# A minibinder at the surface of ribosomal protein L30e

The starting design was a 65-residue minibinder that laid two helices and a C-terminal loop against its target, the archaeal 50S ribosomal protein L30e. All structures and effects described here were predicted by a model, not measured, and real binding may differ.

Target sequence: MIEKELVRAVKTGKVIFGWKRTIKMAEEAKAFVISKDCPNKEDIMEVAKDKPVYIYKGNNLELGSLCGKPFGVSALAVIDGGKSNIVGAIKG

Starting binder sequence: VADLSNRELKRRSSSLVDQLLAILRSGSKSADAGALHARLEAQYEIAQAEVDARMDDPEFWVGDQ

The two are predicted to dock like this:
């Protein structure tokens, strides 16, 4: 499941949180996750180009909570999946 | 909210997140729960706007160390 692999990537890899930082680090990223209510979806899609992007069904509150953050997260970039298969899971 | 330190803002956001998640998981539809939920959502949106503005600042990501 994508949610499980994302959590594993947060714990064992390198994940950049925040839509501004996601755009800034997009060249380094292997995959992206955005919340359903992400206000900057088009900007994220543009910088992601051909890289996998997953639109999480939950809002930013739920995505932030999934990632163990004390705040909402509308977008994140996976720089290194670590022990996860998050990049493969998002690709399909 | 703008006058809170990063630590204070994270603490306030965490409290709002916890309360909102509890309401979502309860599934309650009562009028009292709805009014509380609406108030907490409004407070959350204000806090989240400040968090979003600070996420670009490296100091924001320095944890309680």
């Amino acid at each position: 499941m994508i949610e499980k692999e994302l959590v594993r990537a947060v714990k064992t890899g390198k994940v950049i949180f925040g839509w501004k930082r996601t755009i800034k680090m997009a060249e380094e990223a292997k995959a992206f996750v955005i919340s359903k209510d992400c206000p900057n979806k088009e900007d994220i899609m543009e910088v992601a180009k051909d890289k996998p992007v997953y639109i999480y069904k939950g809002n930013n509150l739920e995505l932030g909570s999934l990632c163990g953050k004390p705040f909402g997260v509308s977008a994140l970039a996976v720089i290194d999946g670590g022990k996860s298969n998050i990049v493969g899971a998002i690709k399909g | 909210v703008a006058d809170l330190s990063n630590r204070e803002l994270k603490r306030r956001s965490s409290s709002l997140v916890d309360q909102l998640l509890a309401i979502l998981r309860s599934g309650s539809k009562s009028a009292d729960a709805g009014a509380l939920h609406a108030r907490l959502e409004a407070q959350y949106e204000i806090a989240q706007a400040e968090v979003d503005a600070r996420m670009d600042d490296p100091e924001f990501w320095v944890g309680d160390q």

On the binder's first helix, V17, L20 and L21 gathered around target L61, while S14 shared a backbone hydrogen bond with target P70. From the second helix, Y44 and Q48 hydrogen-bonded to the backbone of target G72. Binder S13, V51, M55, F60 and W61 surrounded target F71, and binder D56 rested against target K20.

Each trial made one or two replacements in the incumbent, the best binder up to that point.

## The second helix and the loop beyond it

Trial 1 combined V51A/D56P, which, swapped into the incumbent, was predicted to impair binding severely. Binder V51 had touched target F71 and binder D56 had touched target K20, but the variant could not be placed reliably. Alanine offers less nonpolar surface and proline restricts the backbone, so either could have been responsible.

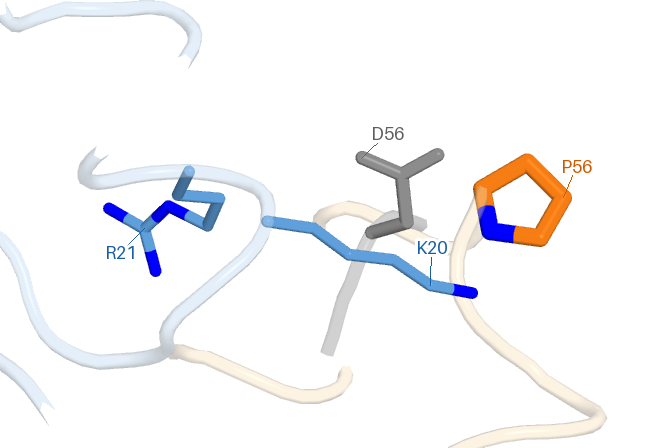
D56P overlaid on the incumbent's pose near target K20 and R21, with the old side chain gray, the new one orange and target residues blue. Throughout, dashed lines are the polar contacts of just the one model drawn; the text counts only contacts that most of the models share.

Trial 2 made D56T, which on its own appeared to disfavor binding strongly in the prediction. No dependable pose emerged. Threonine removed a negative charge from beside target K20 and R21, suggesting that aspartate suited this basic patch, although an effect on loop shape was also possible.

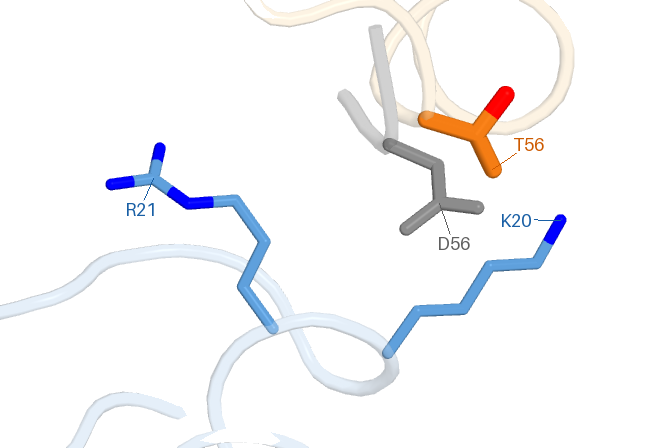
D56T overlaid on the incumbent's pose beside target K20 and R21.

Trial 3 was W61L, and the prediction read as a probable loss in affinity. The binder's tryptophan had spread across target F17, R21 and F71, whereas leucine only grazed R21. A broad indole ring can meet both aromatic rings and the flat face of an arginine, and leucine presumably lacked that reach.

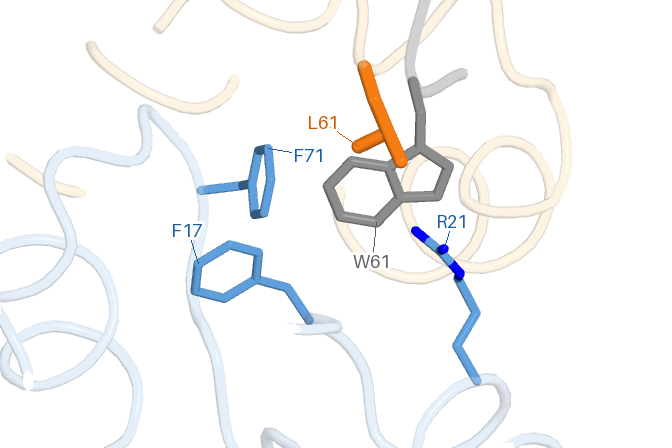
W61L with target F17, R21 and F71.

After W61E in trial 4, the binder was expected to hold the target far more loosely than the incumbent did. Glutamate could in principle pair with target R21, but the model found no convincing arrangement. The likely cost was exchanging a large ring for a charge beside the nonpolar target residues F17 and F71.

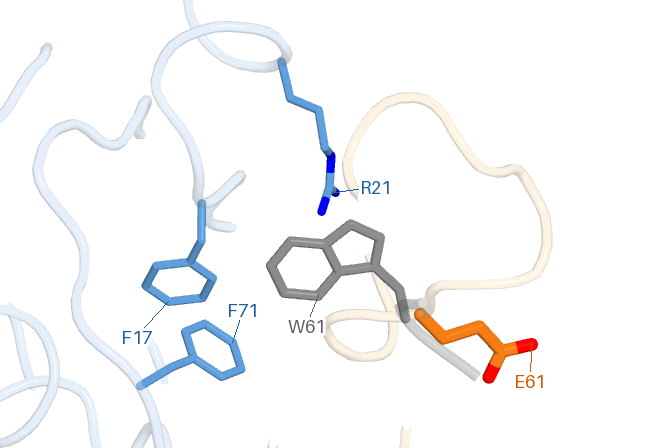
W61E overlaid on the incumbent's pose among target F17, R21 and F71.

In trial 5, the F60M form was predicted to perform far worse against the target than the incumbent. Binder F60 had leaned on target F71, and the variant's placement was uncertain. Methionine is also hydrophobic, so the rigid, flat shape of phenylalanine probably mattered.

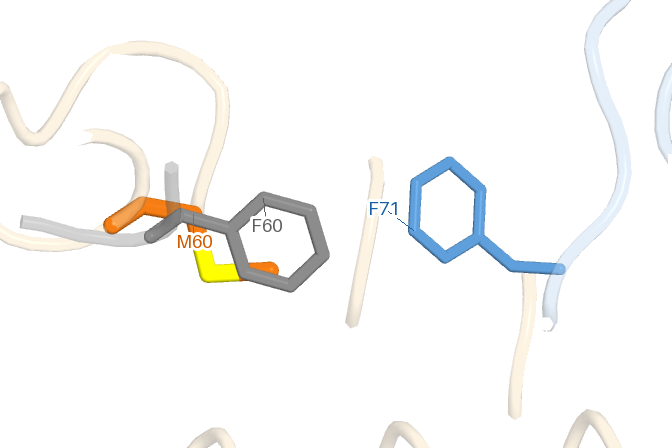
F60M overlaid on the incumbent's pose next to target F71.

Trial 6 swapped M55F into the incumbent and impaired predicted binding. Phenylalanine kept methionine's contact with target F71 and added target F17 and G18, while binder S13 gained a hydrogen bond to the backbone of target P70. These contacts did not explain the decline: touching more of a target need not improve a design.

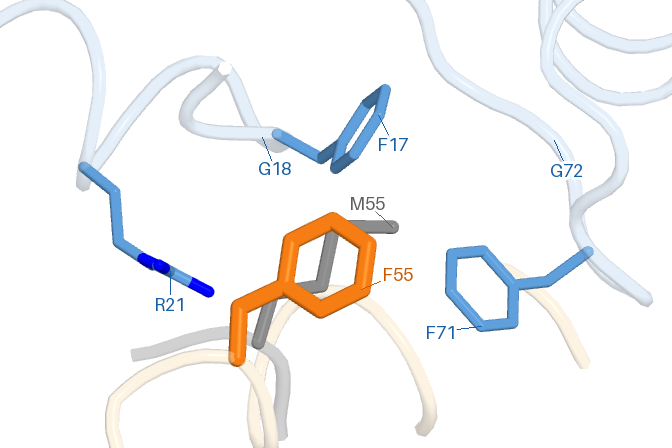
M55F with target F17, G18, R21, F71 and G72.

Trial 7 paired Q48Y/M55Q, which together appeared to disfavor binding in the model. Binder Q48 had hydrogen-bonded to target G72, and binder M55 had lain against target F71. With no trustworthy pose for the variant, a bulky ring at 48 and a polar amide at 55 both remained plausible causes.

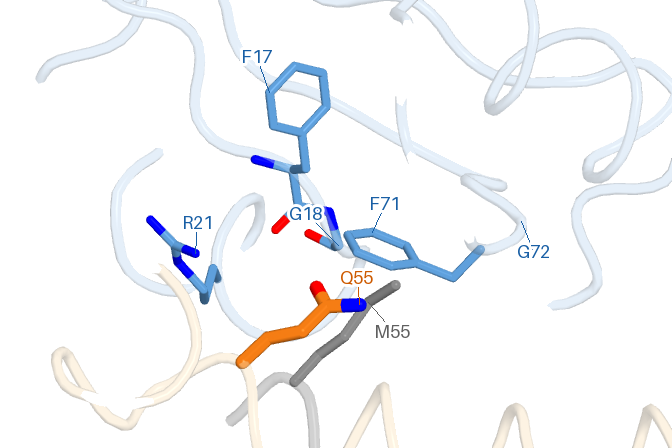
M55Q with target F17, G18, R21, F71 and G72.

## The first helix

Trial 8 was L24E, and the computed verdict was a probable gain in affinity. Leucine had made no lasting contact with the target, whereas glutamate hydrogen-bonded to target N59. Binder V17 also gained contact with target F71, and binder M55 with target G18. A carboxylate readily accepts a hydrogen bond from an asparagine amide, and this link may have helped seat the binder. The variant became the incumbent.

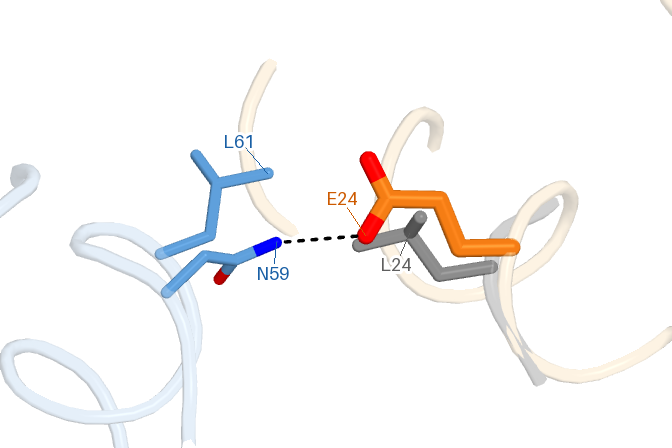
L24E near target N59 and L61, with the earlier binder overlaid on the new pose.

After K10F/E24G in trial 9, the modelled hold on the target was far looser than the incumbent's. Binder K10 had rested on target P70, but the new contacts could not be read with confidence. Glycine removed the side chain that reached target N59 and tends to destabilize helices, though the ring at binder position 10 could also have contributed.

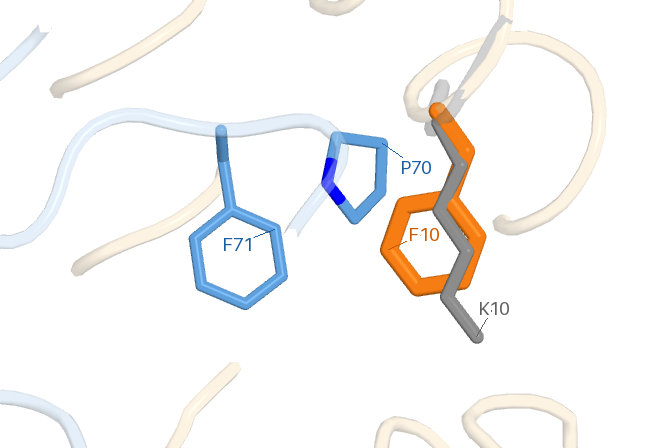
K10F with target P70 and F71.

## The binder's tail and its neighbors

In trial 10, the D52V/D64L form performed far worse than the incumbent in the prediction. Binder D52 had only brushed target W19, while binder D64 had formed a salt bridge with target K69. Both acids became hydrophobic at once and no reliable pose resulted, so this trial alone could not apportion the loss.

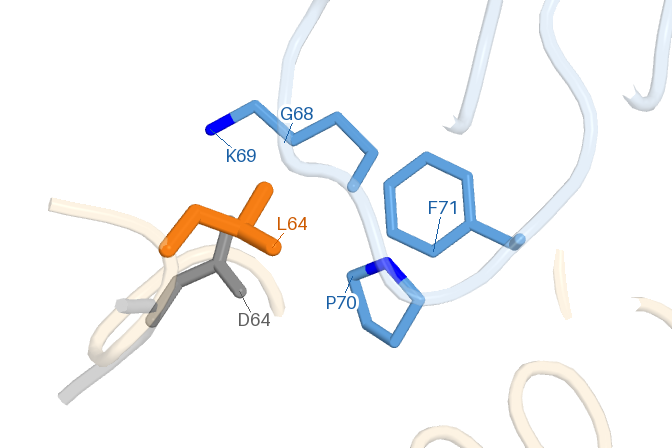
D64L overlaid on the incumbent's pose near target G68, K69, P70 and F71.

Trial 11 put S14T/D64A into the incumbent and sharply impaired predicted binding. Threonine kept the backbone hydrogen bond with target P70 but lost serine's packing there. Alanine gave up the salt bridge to target K69 with nothing in its place, and binder V17 lost touch with target F71. These losses may have added up.

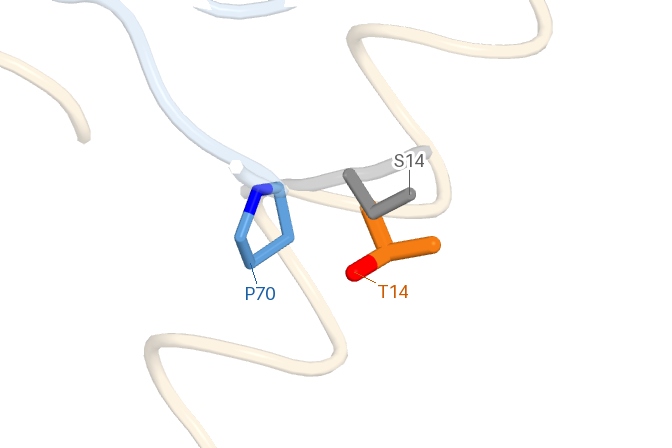
S14T beside target P70.

Trial 12 combined D52E/D64L, which as a pair appeared to favor binding in the model. Binder E52 still only brushed target W19. Binder L64 traded the salt bridge for a backbone hydrogen bond to target K69 and nestled against target P70 and F71, nonpolar surfaces well suited to leucine. Binder M55 also reached target R21.

This variant differed from that of trial 10 only at position 52, so alongside L64, glutamate was much preferred to valine. Its charge or its greater helix propensity might explain why. Both replacements were carried forward with E24.

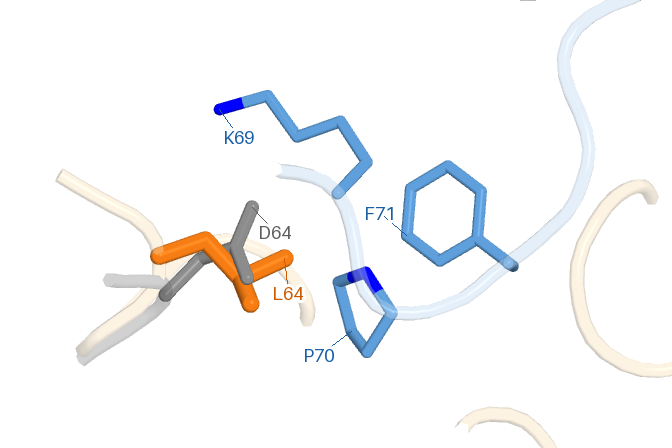
D64L with target K69, P70 and F71.

Trial 13 was W61K, and the prediction pointed to a large loss in affinity. The model could not settle on a pose. Lysine removed the ring that had covered target F17, R21 and F71, and may have been repelled by that arginine. As with leucine and glutamate, the missing aromatic surface was the simplest explanation.

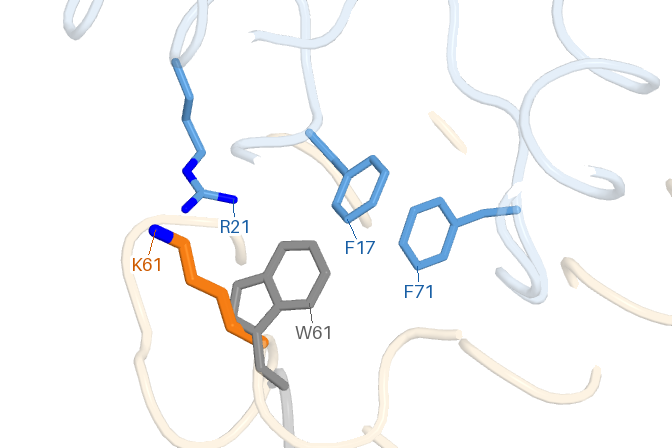
W61K overlaid on the incumbent's pose among target F17, R21 and F71.

After E24D/L64S in trial 14, the binder was expected to hold on more loosely than the incumbent. Aspartate, one methylene shorter than glutamate, scarcely reached target N59 and lost the hydrogen bond. Serine kept none of leucine's contacts with target K69, P70 and F71. Shorter reach at either position could have accounted for the result.

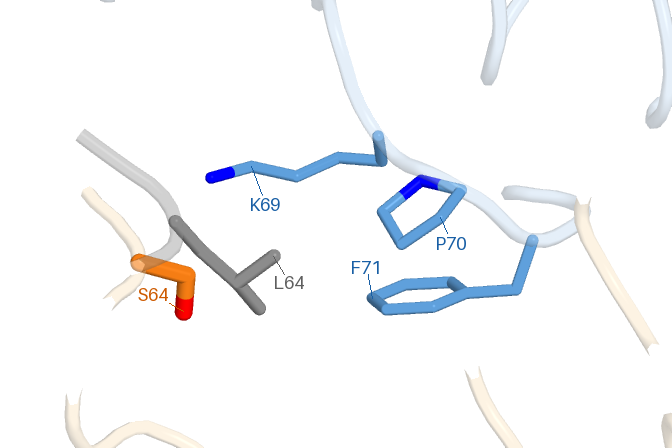
L64S with target K69, P70 and F71.

## The helix faces over target P70, F71 and G72

In trial 15, the Q48M/D56T form was computed to perform far worse than the incumbent, and its pose was unresolved. Methionine could not reproduce glutamine's hydrogen bond to the backbone of target G72. Threonine could not form the salt bridge that binder D56 by then made with target K24. Since D56T alone had been very damaging in trial 2, the result said little about Q48M.

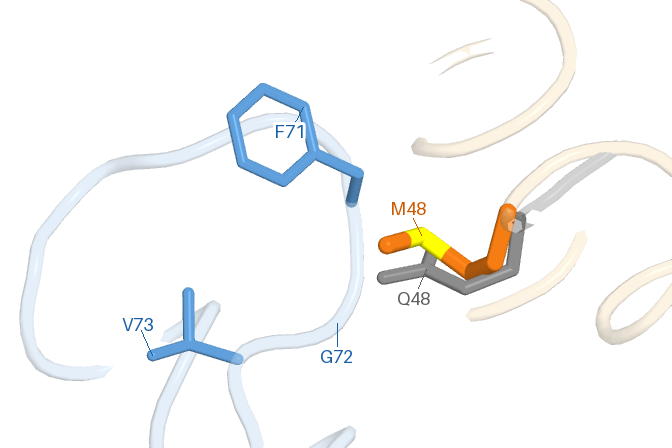
Q48M overlaid on the incumbent's pose near target F71, G72 and V73.

Trial 16 swapped in V51W, which greatly impaired predicted binding. The compact valine had fitted against target F71, whereas the tryptophan variant had no credible placement. Other binder side chains already crowded that ring, probably leaving too little room for an indole.

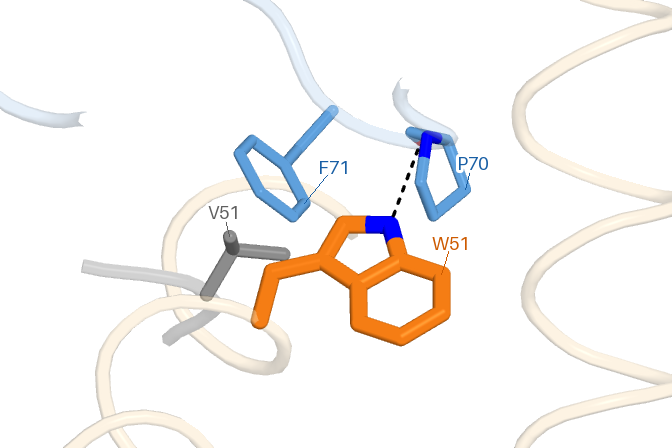
V51W overlaid on the incumbent's pose beside target P70 and F71.

Trial 17 joined S14K/Y44F, which together appeared to favor binding in the prediction. Lysine preserved both the backbone hydrogen bond and the packing with target P70. Phenylalanine lost tyrosine's hydrogen bonds to target N60 and G72, but stayed against target L61 and now also lay on G72. The ring may have sat more snugly without its hydroxyl, or lysine may have steadied the helix, but neither replacement was tested alone. Both were kept.

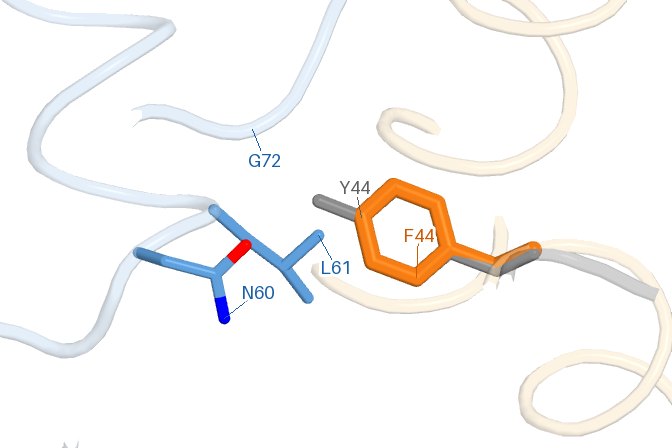
Y44F with target N60, L61 and G72.

## The interface as a whole

The best design of the series carried S14K/L24E/Y44F/D52E/D64L. It was predicted to bind far better than the starting design, with a confidently modelled interface.

Final binder sequence: VADLSNRELKRRSKSLVDQLLAIERSGSKSADAGALHARLEAQFEIAQAEVEARMDDPEFWVGLQ

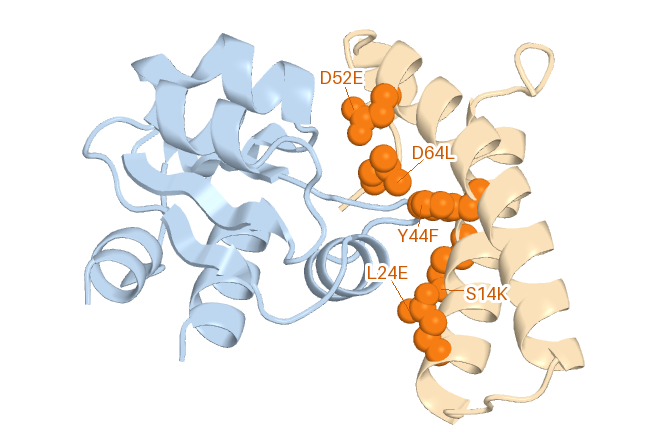
The whole final complex, with the target pale blue, the binder pale orange and side chains that differ from the start as orange spheres.

The predictions favored a close-fitting nonpolar enclosure for target F71. On the binder, that meant a compact V51, a flexible M55, aromatic rings at F60 and W61, and a leucine at 64 that also covered target P70. Binder V17, L20, L21 and F44 formed another hydrophobic patch on target L61, although the first three were never varied.

Around these patches, the favored binder had E24 long enough to reach target N59, Q48 bonded to target G72, and an acidic D56 facing target K24. Binder K10 and K14 rested on target P70, and the backbone hydrogen bond to target K69 finally came from binder Q65.

The predictions argued against leucine or a charge at binder position 61, methionine at 60, threonine at 56, large rings at 51 or 55, and valine in place of glutamate at 52. They also disfavored shorter side chains at 24 and 64, though that evidence came only from paired replacements.